# Side-chain requirements of a nanobody against a Pseudomonadota toxin

The site studied here posed a problem of mixed chemistry. On one largely helical face, alanines, a glycine and leucines offered nonpolar surface, while acidic side chains among them would be costly to bury without hydrogen-bond partners. The target was a toxin from Pseudomonadota, possibly a single domain of it, and the binder was a nanobody. All structures were modelled, so every effect on binding is a prediction rather than a measurement.

Target sequence: MRELVKRPRARQDLKDIWRYGFETWGETQADHYLAELDAGMALLREHPALGKARDELRPGYRCLQINEHLVYYLVTPSVIRIVRVLHVRMDPDRHSLSEKNGR

Starting nanobody: QVQLQESGGGLVQAGGSLRLSCAASGRTPYVLMNGWFRQAPGKEREFVAAIPSLSGSTNYADSVKGRFTISRDNAKNTVYLQMNSLKPEDTAVYYCAAVAKDFNEPLKIYWGQGTQVTVSS

The predicted pose of the binder on its target:
């Protein structure tokens, strides 16, 4: 079973989503929304091809929609790498999908 | 703790329809997402459909998109898979899944026992 790892930018995306939810709906709803994102990502470890292929954005990229957010990820032999988590209304071409920590 | 039981499988001719049900019983944790998977003989289990417990954005495998619909009836604690325009390649054991969290416990994936769907030519 592959490990699920998140790029720094994806971790920041999740923090921003939680903060928005906290400010808008309060702690309980924000926590629940993040838990649903985590549940969808947990399924990726079981079935890495769960999300749709998005090779037109970048070769090898896949995208899983959970509620109002799209989880962009890559699959390697050993890991599932969460690249970004973007709201469905955000244009992925305007948001870097290839940023790498320390490169 | 939660127990999932699929029903509604059977034999159907190509082009036909079936509706699968997945009833949850026992102590019901906070279900965050429901899904359907299937396994044909000699193949690995594959994803079919998923639905988050908030509103929403259903996901489907490309092979079933437009033909299958996942839905949930929260009052009955039941998840459905409506399967239309069935093809022989849809023949498989179908499993429902729930991704859920008990209070102060990590996320777990719960699996049903499976129901056989056989689509004849």
């Amino acid at each position: 079973m592959r490990e699920l790892v998140k790029r720094p930018r994806a971790r920041q995306d999740l923090k921003d989503i939680w903060r928005y939810g906290f400010e808008t709906w309060g702690e309980t709803q924000a926590d629940h929304y993040l838990a649903e994102l985590d549940a969808g990502m947990a399924l990726l470890r079981e079935h890495p091809a769960l999300g749709k292929a998005r090779d037109e954005l970048r070769p090898g990229y896949r995208c899983l929609q959970i509620n109002e957010h799209l989880v962009y990820y890559l699959v390697t032999p050993s890991v599932i790498r969460i690249v970004r988590v973007l709201h469905v209304r955000m244009d992925p071409d305007r948001h870097s999908l290839s940023e790498k920590n320390g490169r | 703790q939660v127990q999932l039981q699929e029903s509604g499988g059977g034999l159907v001719q190509a082009g036909g329809s079936l509706r699968l049900s997945c009833a949850a019983s026992g102590r019901t944790p906070y279900v965050l997402m429901n899904g359907w998977f299937r396994q044909a003989p000699g193949k690995e289990r594959e994803f079919v459909a998923a639905i988050p417990s908030l509103s929403g954005s259903t996901n489907y495998a490309d092979s079933v998109k437009g033909r299958f619909t996942i839905s949930r009836d929260n009052a009955k604690n039941t998840v459905y898979l409506q399967m239309n325009s069935l093809k022989p390649e849809d023949t498989a054991v179908y499993y429902c899944a729930a991704v859920a969290k008990d209070f102060n416990e990590p996320l777990k994936i719960y699996w049903g026992q499976g129901t056989q769907v056989t689509v004849s030519s």

Residues are numbered sequentially along each chain, without an antibody numbering scheme. Every swap was made in the binder and compared with the parent sequence, the best design at that point.

## Trial 1: L54P

Binder Leu54, in CDR2, lay against target His32 and hydrogen-bonded through its backbone to Glu36. The predicted binding outcome for L54P, compared with the parent sequence, was a loss. The variant could not be placed reliably. Proline lacks an amide hydrogen and restricts the backbone, either of which could have disturbed the bond to Glu36.

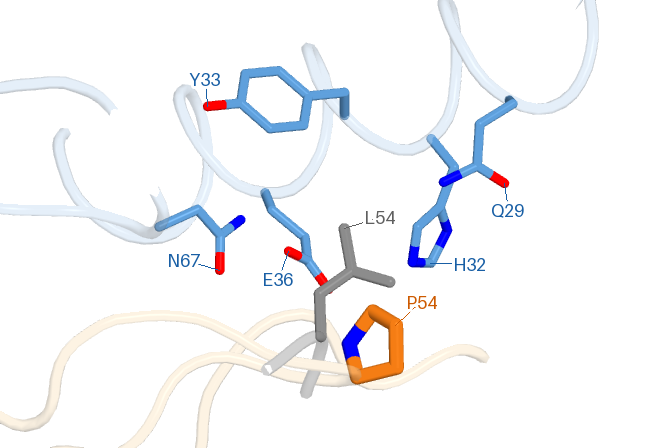
L54P laid onto the parent's pose near target His32 and Glu36, with the old side chain gray, the new one orange and target residues blue. Dashes in these pictures mark polar contacts in a single prediction; the text follows the consensus of the predictions, so the two can differ.

## Trial 2: M33K

Binder Met33, in CDR1, rested on target Gly40 and Leu43. In modelled binding, M33K underperformed the parent sequence by a wide margin. No dependable pose emerged. Lysine has a similar reach but probably brought an uncompensated charge onto nonpolar surface.

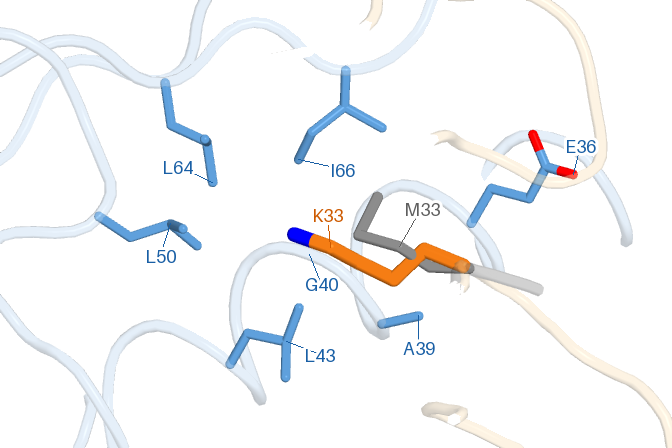
M33K laid onto the parent's pose, with target Ala39, Gly40 and Leu43.

## Trial 3: S55R

Binder Ser55, in CDR2, only grazed target Asn67. Predicted affinity for S55R went down. The variant's placement was uncertain, leaving no contacts to interpret, though arginine may have been too large for this turn.

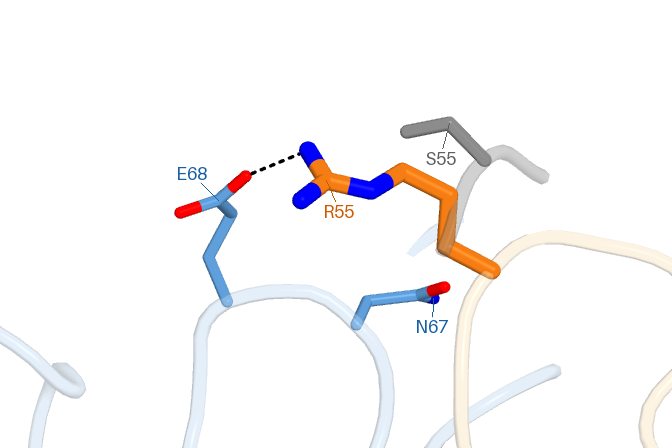
S55R beside target Asn67 and Glu68.

## Trial 4: S55A

S55A removed the hydroxyl from the same serine at the edge of target Asn67. Computed affinity sank below that of the parent sequence, again without a trustworthy pose. Since alanine is small, bulk could not explain both results, and the hydroxyl itself probably mattered.

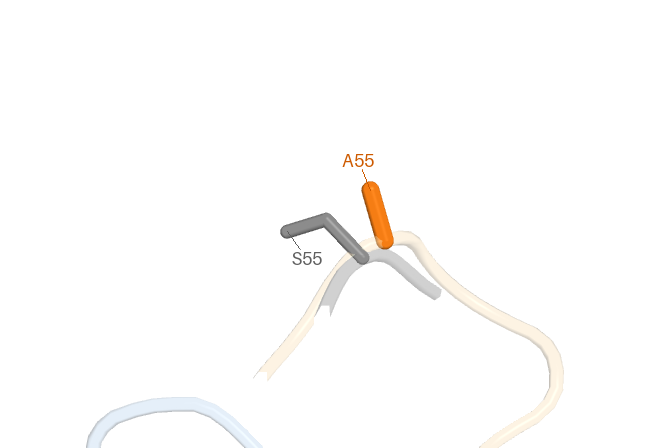
S55A, with no target residue near enough to be drawn.

## Trial 5: M33S

M33S shortened the binder side chain that covered target Gly40 and Leu43. Predicted affinity decreased sharply relative to the parent sequence, and the model settled on no clear arrangement. With the lysine result, this suggested a need for both reach and nonpolar character.

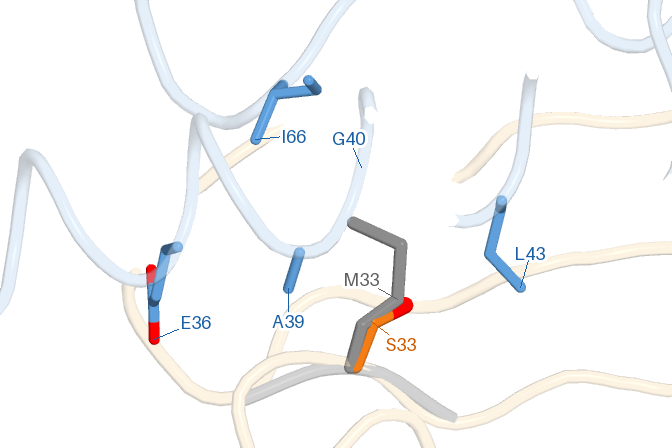
M33S laid onto the parent's pose, with target Ala39, Gly40 and Leu43.

## Trial 6: L32V

Binder Leu32, in CDR1, contacted target Ala35 and Ala39. Against the parent sequence, the predicted outcome for L32V was a wash. Valine kept both contacts and added target Glu36, while binder Leu107 reached Ala39. Leucine's full length was apparently unnecessary, but the swap was not retained.

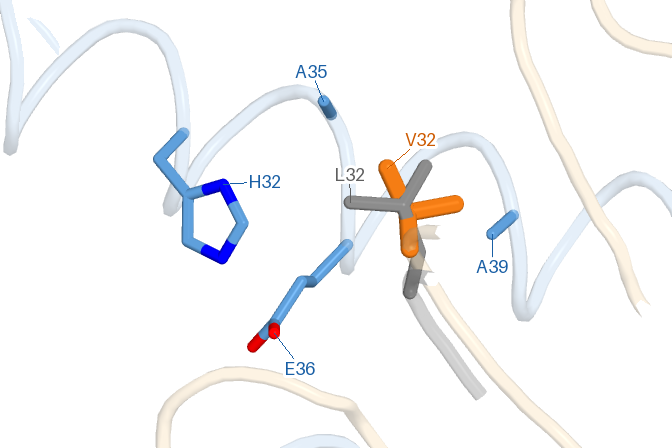
L32V facing target Ala35, Glu36 and Ala39.

## Trial 7: L54F

L54F put an aromatic ring where binder Leu54 met target His32 and bonded through its backbone to Glu36. The variant outperformed the parent sequence in predicted binding and replaced it. Phe54 preserved both interactions and also lay against Glu36. Binder Ser55 gained a backbone hydrogen bond to Glu36, although Ser57 lost its bond to the backbone of target Asn67. The broad ring plausibly covered the helix better and steadied the loop.

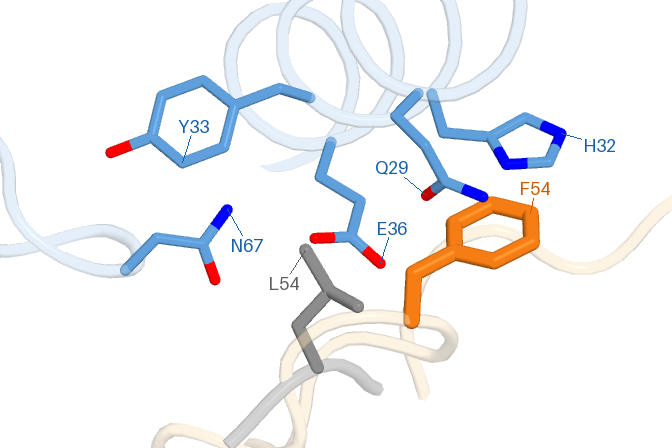
L54F near target His32, Tyr33 and Glu36.

## Trial 8: I109W

Binder Ile109, in CDR3, sat against target Leu43 and Glu46. Predicted affinity for I109W fell. Tryptophan added target Ala42, and binder Arg45 formed a salt bridge with Glu46, but binder Val99 lost Leu43. The bulky indole may have disrupted neighbouring packing by more than its new contacts repaid.

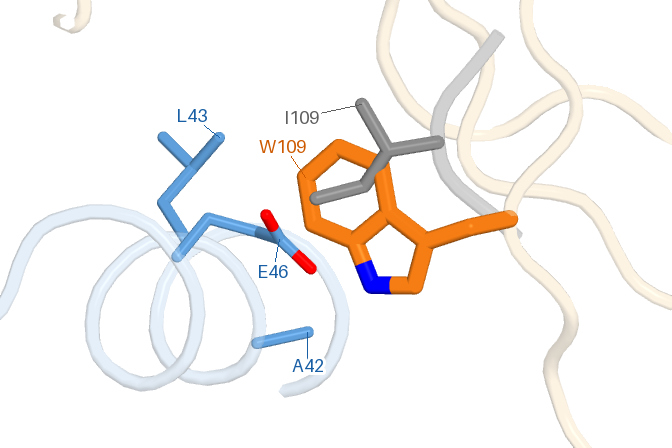
I109W against target Ala42, Leu43 and Glu46.

## Trial 9: F54H, L107Y and I109V

These swaps replaced binder Phe54, on target His32 and Glu36; Leu107, on Asp38; and Ile109, on Leu43 and Glu46. Modelled affinity dropped below that of the parent sequence. The complex was poorly defined. Two positions had become more polar and one smaller, but their effects could not be separated.

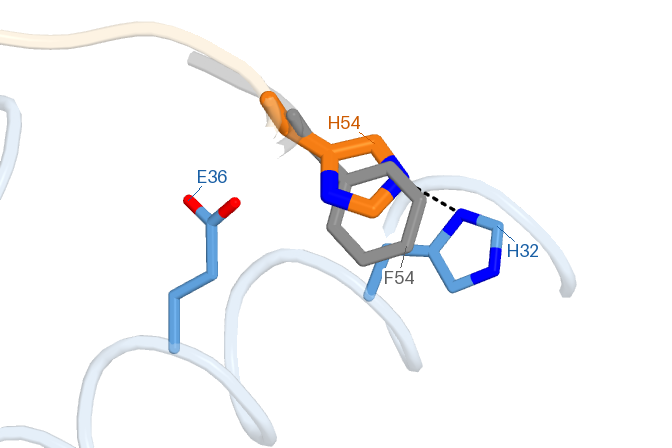
F54H beside target His32 and Glu36.

## Trial 10: L32A

L32A cut back the binder leucine lying on target Ala35 and Ala39. Predicted affinity increased greatly, and the variant became the parent sequence. Ala32 touched only Ala35, which binder Tyr30 now also reached. These contacts hardly explained so large a gain. A methyl group may have let CDR1 settle against the helix in a way that leucine and the branched valine did not.

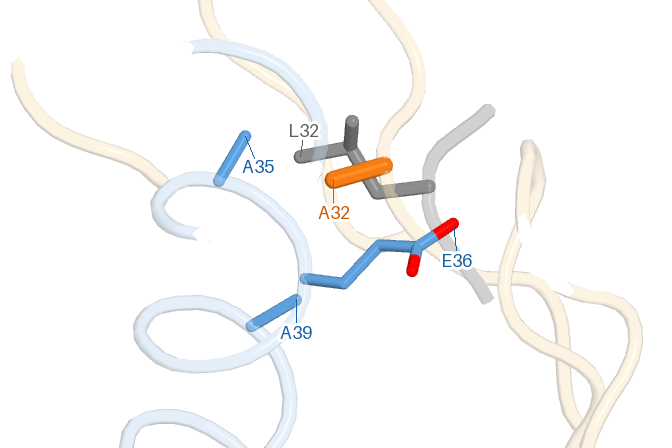
L32A facing target Ala35, Glu36 and Ala39.

## Trial 11: S53W

Binder Ser53, in CDR2, hydrogen-bonded through its backbone to target Glu36. For S53W, the computed outcome was a loss relative to the parent sequence. The bond survived and the indole gained nothing, so the contacts left the decline unexplained.

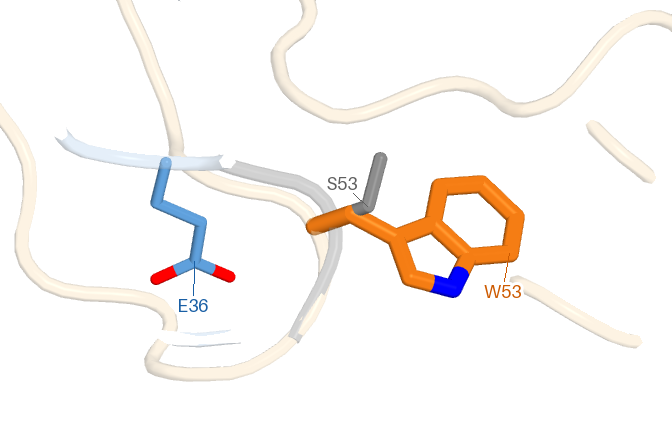
S53W near target Glu36.

## Trial 12: Y30S

Binder Tyr30, in CDR1, leaned on target His32 and Ala35. Predicted binding of Y30S paralleled that of the parent sequence, which was kept. Serine made no persistent contact. The ring therefore seemed dispensable, and an unlikely source of the gain from L32A.

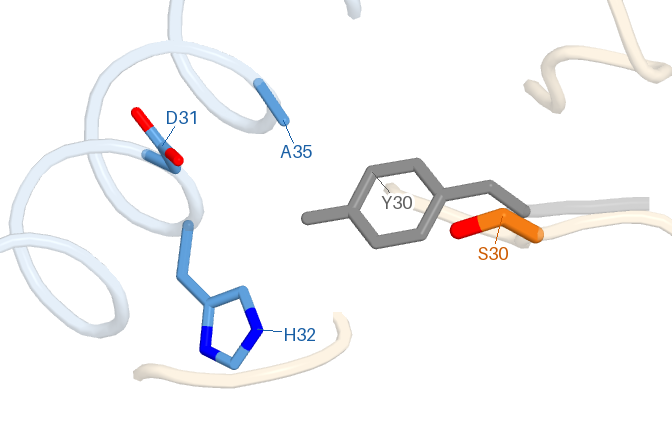
Y30S near target Asp31, His32 and Ala35.

## Trial 13: M33I, S53W and I109W

In the parent sequence, binder Met33 covered target Ala39, Gly40 and Leu43, the Ser53 backbone bonded to Glu36, and Ile109 met Leu43 and Glu46. Predicted affinity for the triple variant went down steeply. Ile33 lost Gly40, Trp53 scarcely reached Glu36, and Trp109 kept the isoleucine's partners. Despite new contacts elsewhere, binder Phe54 left His32 and Ser55 lost its backbone bond to Glu36, suggesting a displaced CDR2. Each tryptophan had been unfavourable alone, so the share due to M33I was unknown.

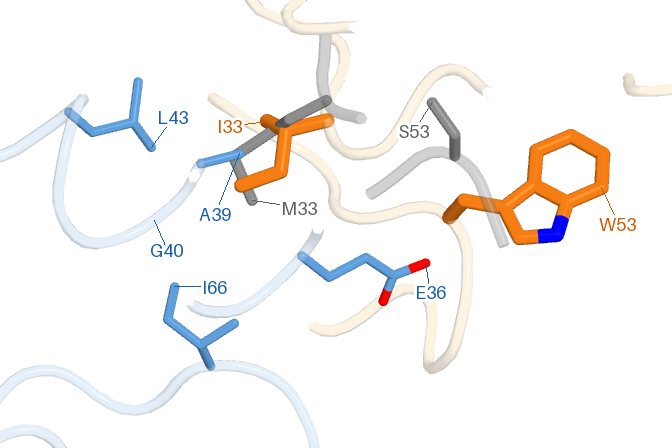
M33I and S53W with target Glu36, Ala39, Gly40 and Leu43.

## Trial 14: F54I, S55Y and I109G

Binder Phe54 lay on target His32 and Glu36, Ser55 now hydrogen-bonded to both Glu36 and Asn67, and Ile109 met Leu43 and Glu46. With all three swapped, expected affinity sank far below that of the parent sequence. Ile54 kept the ring's contacts, but Tyr55 traded the hydrogen bonds for packing against target Tyr33 and Asn67. Gly109 made no lasting contact, and binder Val99 lost Leu43. Weakening both the polar and nonpolar patches probably accounted for the drop, though no swap was isolated.

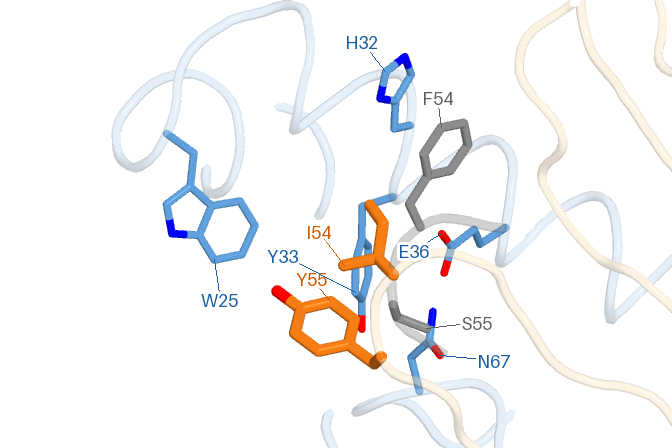
S55Y and F54I among target His32, Tyr33, Glu36 and Asn67.

## Trial 15: Y30R, F54I and L107I

Binder Tyr30 touched target His32 and Ala35, Phe54 touched His32 and Glu36, and Leu107 touched Asp38 and Ala39. The three swaps together decreased predicted affinity relative to the parent sequence. Arg30 hydrogen-bonded to His32. Ile54 kept its backbone bond but no longer packed against Glu36, and Ile107 lost Ala39. The two β-branched residues may have covered the helix less well, but individual effects were unresolved.

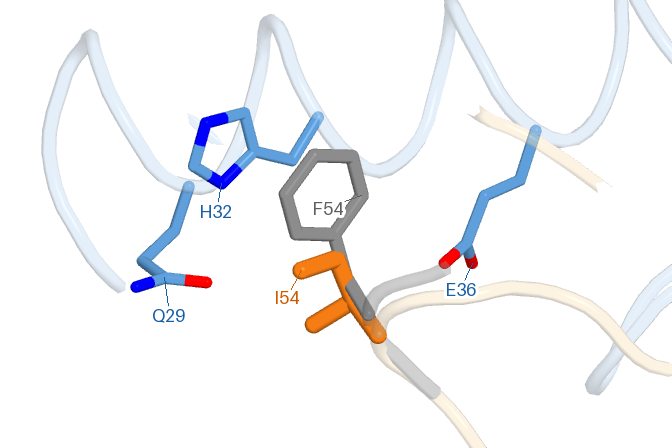
F54I near target Gln29, His32 and Glu36.

## Trial 16: I109W

I109W was tried again, now with Ala32 in the binder, where Ile109 still met target Leu43 and Glu46. The predicted outcome against the parent sequence was a loss. The Ala42 contact and the Arg45 salt bridge reappeared, but binder Phe54 left target His32 and Ser55 lost its bonds to Glu36. The indole may have tilted the binder enough to affect the distant CDR2.

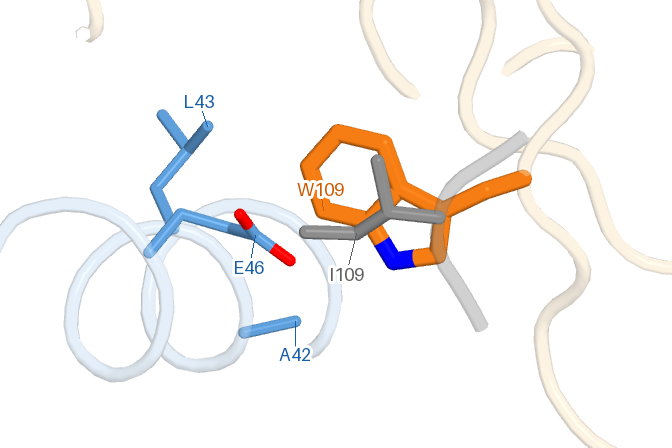
I109W with target Ala42, Leu43 and Glu46.

## Trial 17: P29D, Y30G and P52L

In CDR1, binder Pro29 had no regular target contact and Tyr30 touched target His32 and Ala35; in CDR2, Pro52 lay against Glu36. The triple variant outperformed the parent sequence in modelled binding and took its place. Asp29 and Gly30 made no stable contacts, and Leu52 stayed on Glu36. Binder Ser57 gained a hydrogen bond to target Asn67, while Met33 lost Gly40 and Asn59 lost its bond to the backbone of target Gln65. Replacing two prolines and adding a glycine may have relaxed the loops, but no single swap could be credited.

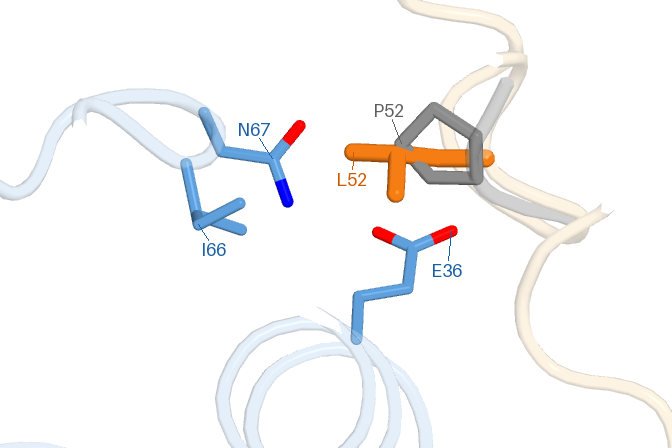
P52L beside target Glu36, Ile66 and Asn67.

## Trial 18: V31I

Binder Val31, in CDR1, had no consistent contact with the target. Predicted affinity for V31I stayed about the same, and the parent sequence was kept. Isoleucine was equally unengaged, so its extra carbon presumably had nothing to bury.

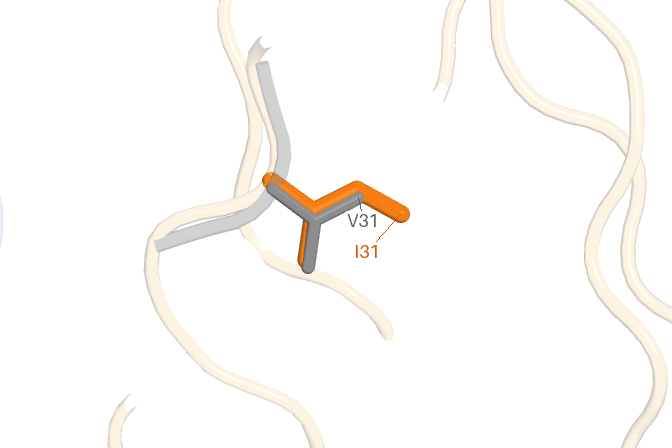
V31I, with no target residue close enough to be shown.

## Trial 19: S55L, V99Y and L107Y

Binder Ser55 hydrogen-bonded to target Glu36 and Asn67, while in CDR3 Val99 touched Ala39 and Leu107 touched Asp38 and Ala42. The variant's computed affinity slipped below that of the parent sequence. Leu55 packed against target Tyr33, Glu36 and Asn67 but kept only the backbone bond. Tyr99 hydrogen-bonded to Asp38 and spread across Ala39 and Ala42, Tyr107 shifted to Ala35, and binder Ile109 lost Leu43. The missing hydroxyl, crowding in CDR3, or both may have outweighed the added contacts.

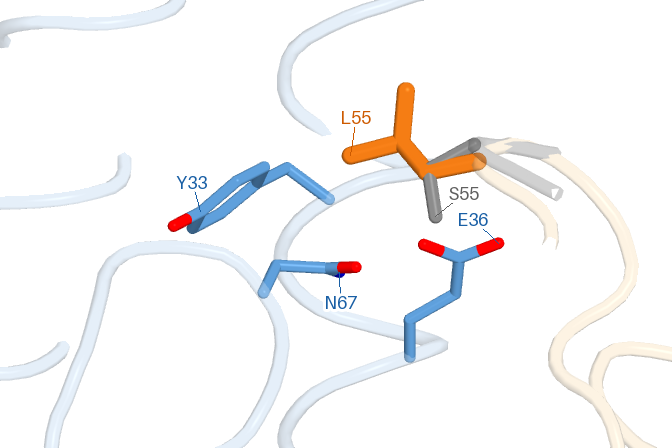
S55L with target Tyr33, Glu36 and Asn67.

## What the target wanted from a binder

The best design came from trial 17 and carried P29D, Y30G, L32A, P52L and L54F. Its interface was confidently modelled, and its predicted binding was far better than that of the starting nanobody.

Final nanobody: QVQLQESGGGLVQAGGSLRLSCAASGRTDGVAMNGWFRQAPGKEREFVAAILSFSGSTNYADSVKGRFTISRDNAKNTVYLQMNSLKPEDTAVYYCAAVAKDFNEPLKIYWGQGTQVTVSS

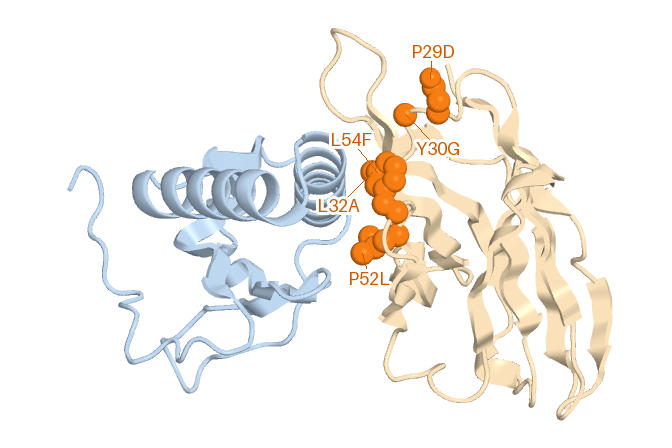
The final complex, with the target pale blue, the binder pale orange and side chains that differ from the start as orange spheres.

The predictions favoured a CDR2 wrapped around target Glu36, with backbone hydrogen bonds from binder positions 53 to 55. Phenylalanine suited position 54, against target His32. Serine suited position 55, where it bonded to Glu36 and Asn67, and Ser57 added another bond to Asn67.

Along the target helix, the models preferred alanine at binder position 32, facing Ala35, and the long, nonpolar methionine at 33, by Ala39. Moderate aliphatic side chains served in CDR3: Val99 on Ala39, Leu107 on Asp38 and Ala42, and Ile109 on Leu43 and Glu46, although 99 and 107 were varied only in combinations. Binder framework residues Phe37, Arg45, Phe47 and Trp111, never varied, covered target Leu43, Glu46, His47 and Leu50. Binder positions 30 and 31 appeared tolerant.

The predictions argued against lysine or serine at binder position 33, proline at 54, replacement of Ser55, and tryptophan at 53 or 109. Larger side chains that added contacts were often disfavoured when they disturbed the hydrogen bonds to target Glu36 or the packing on Leu43.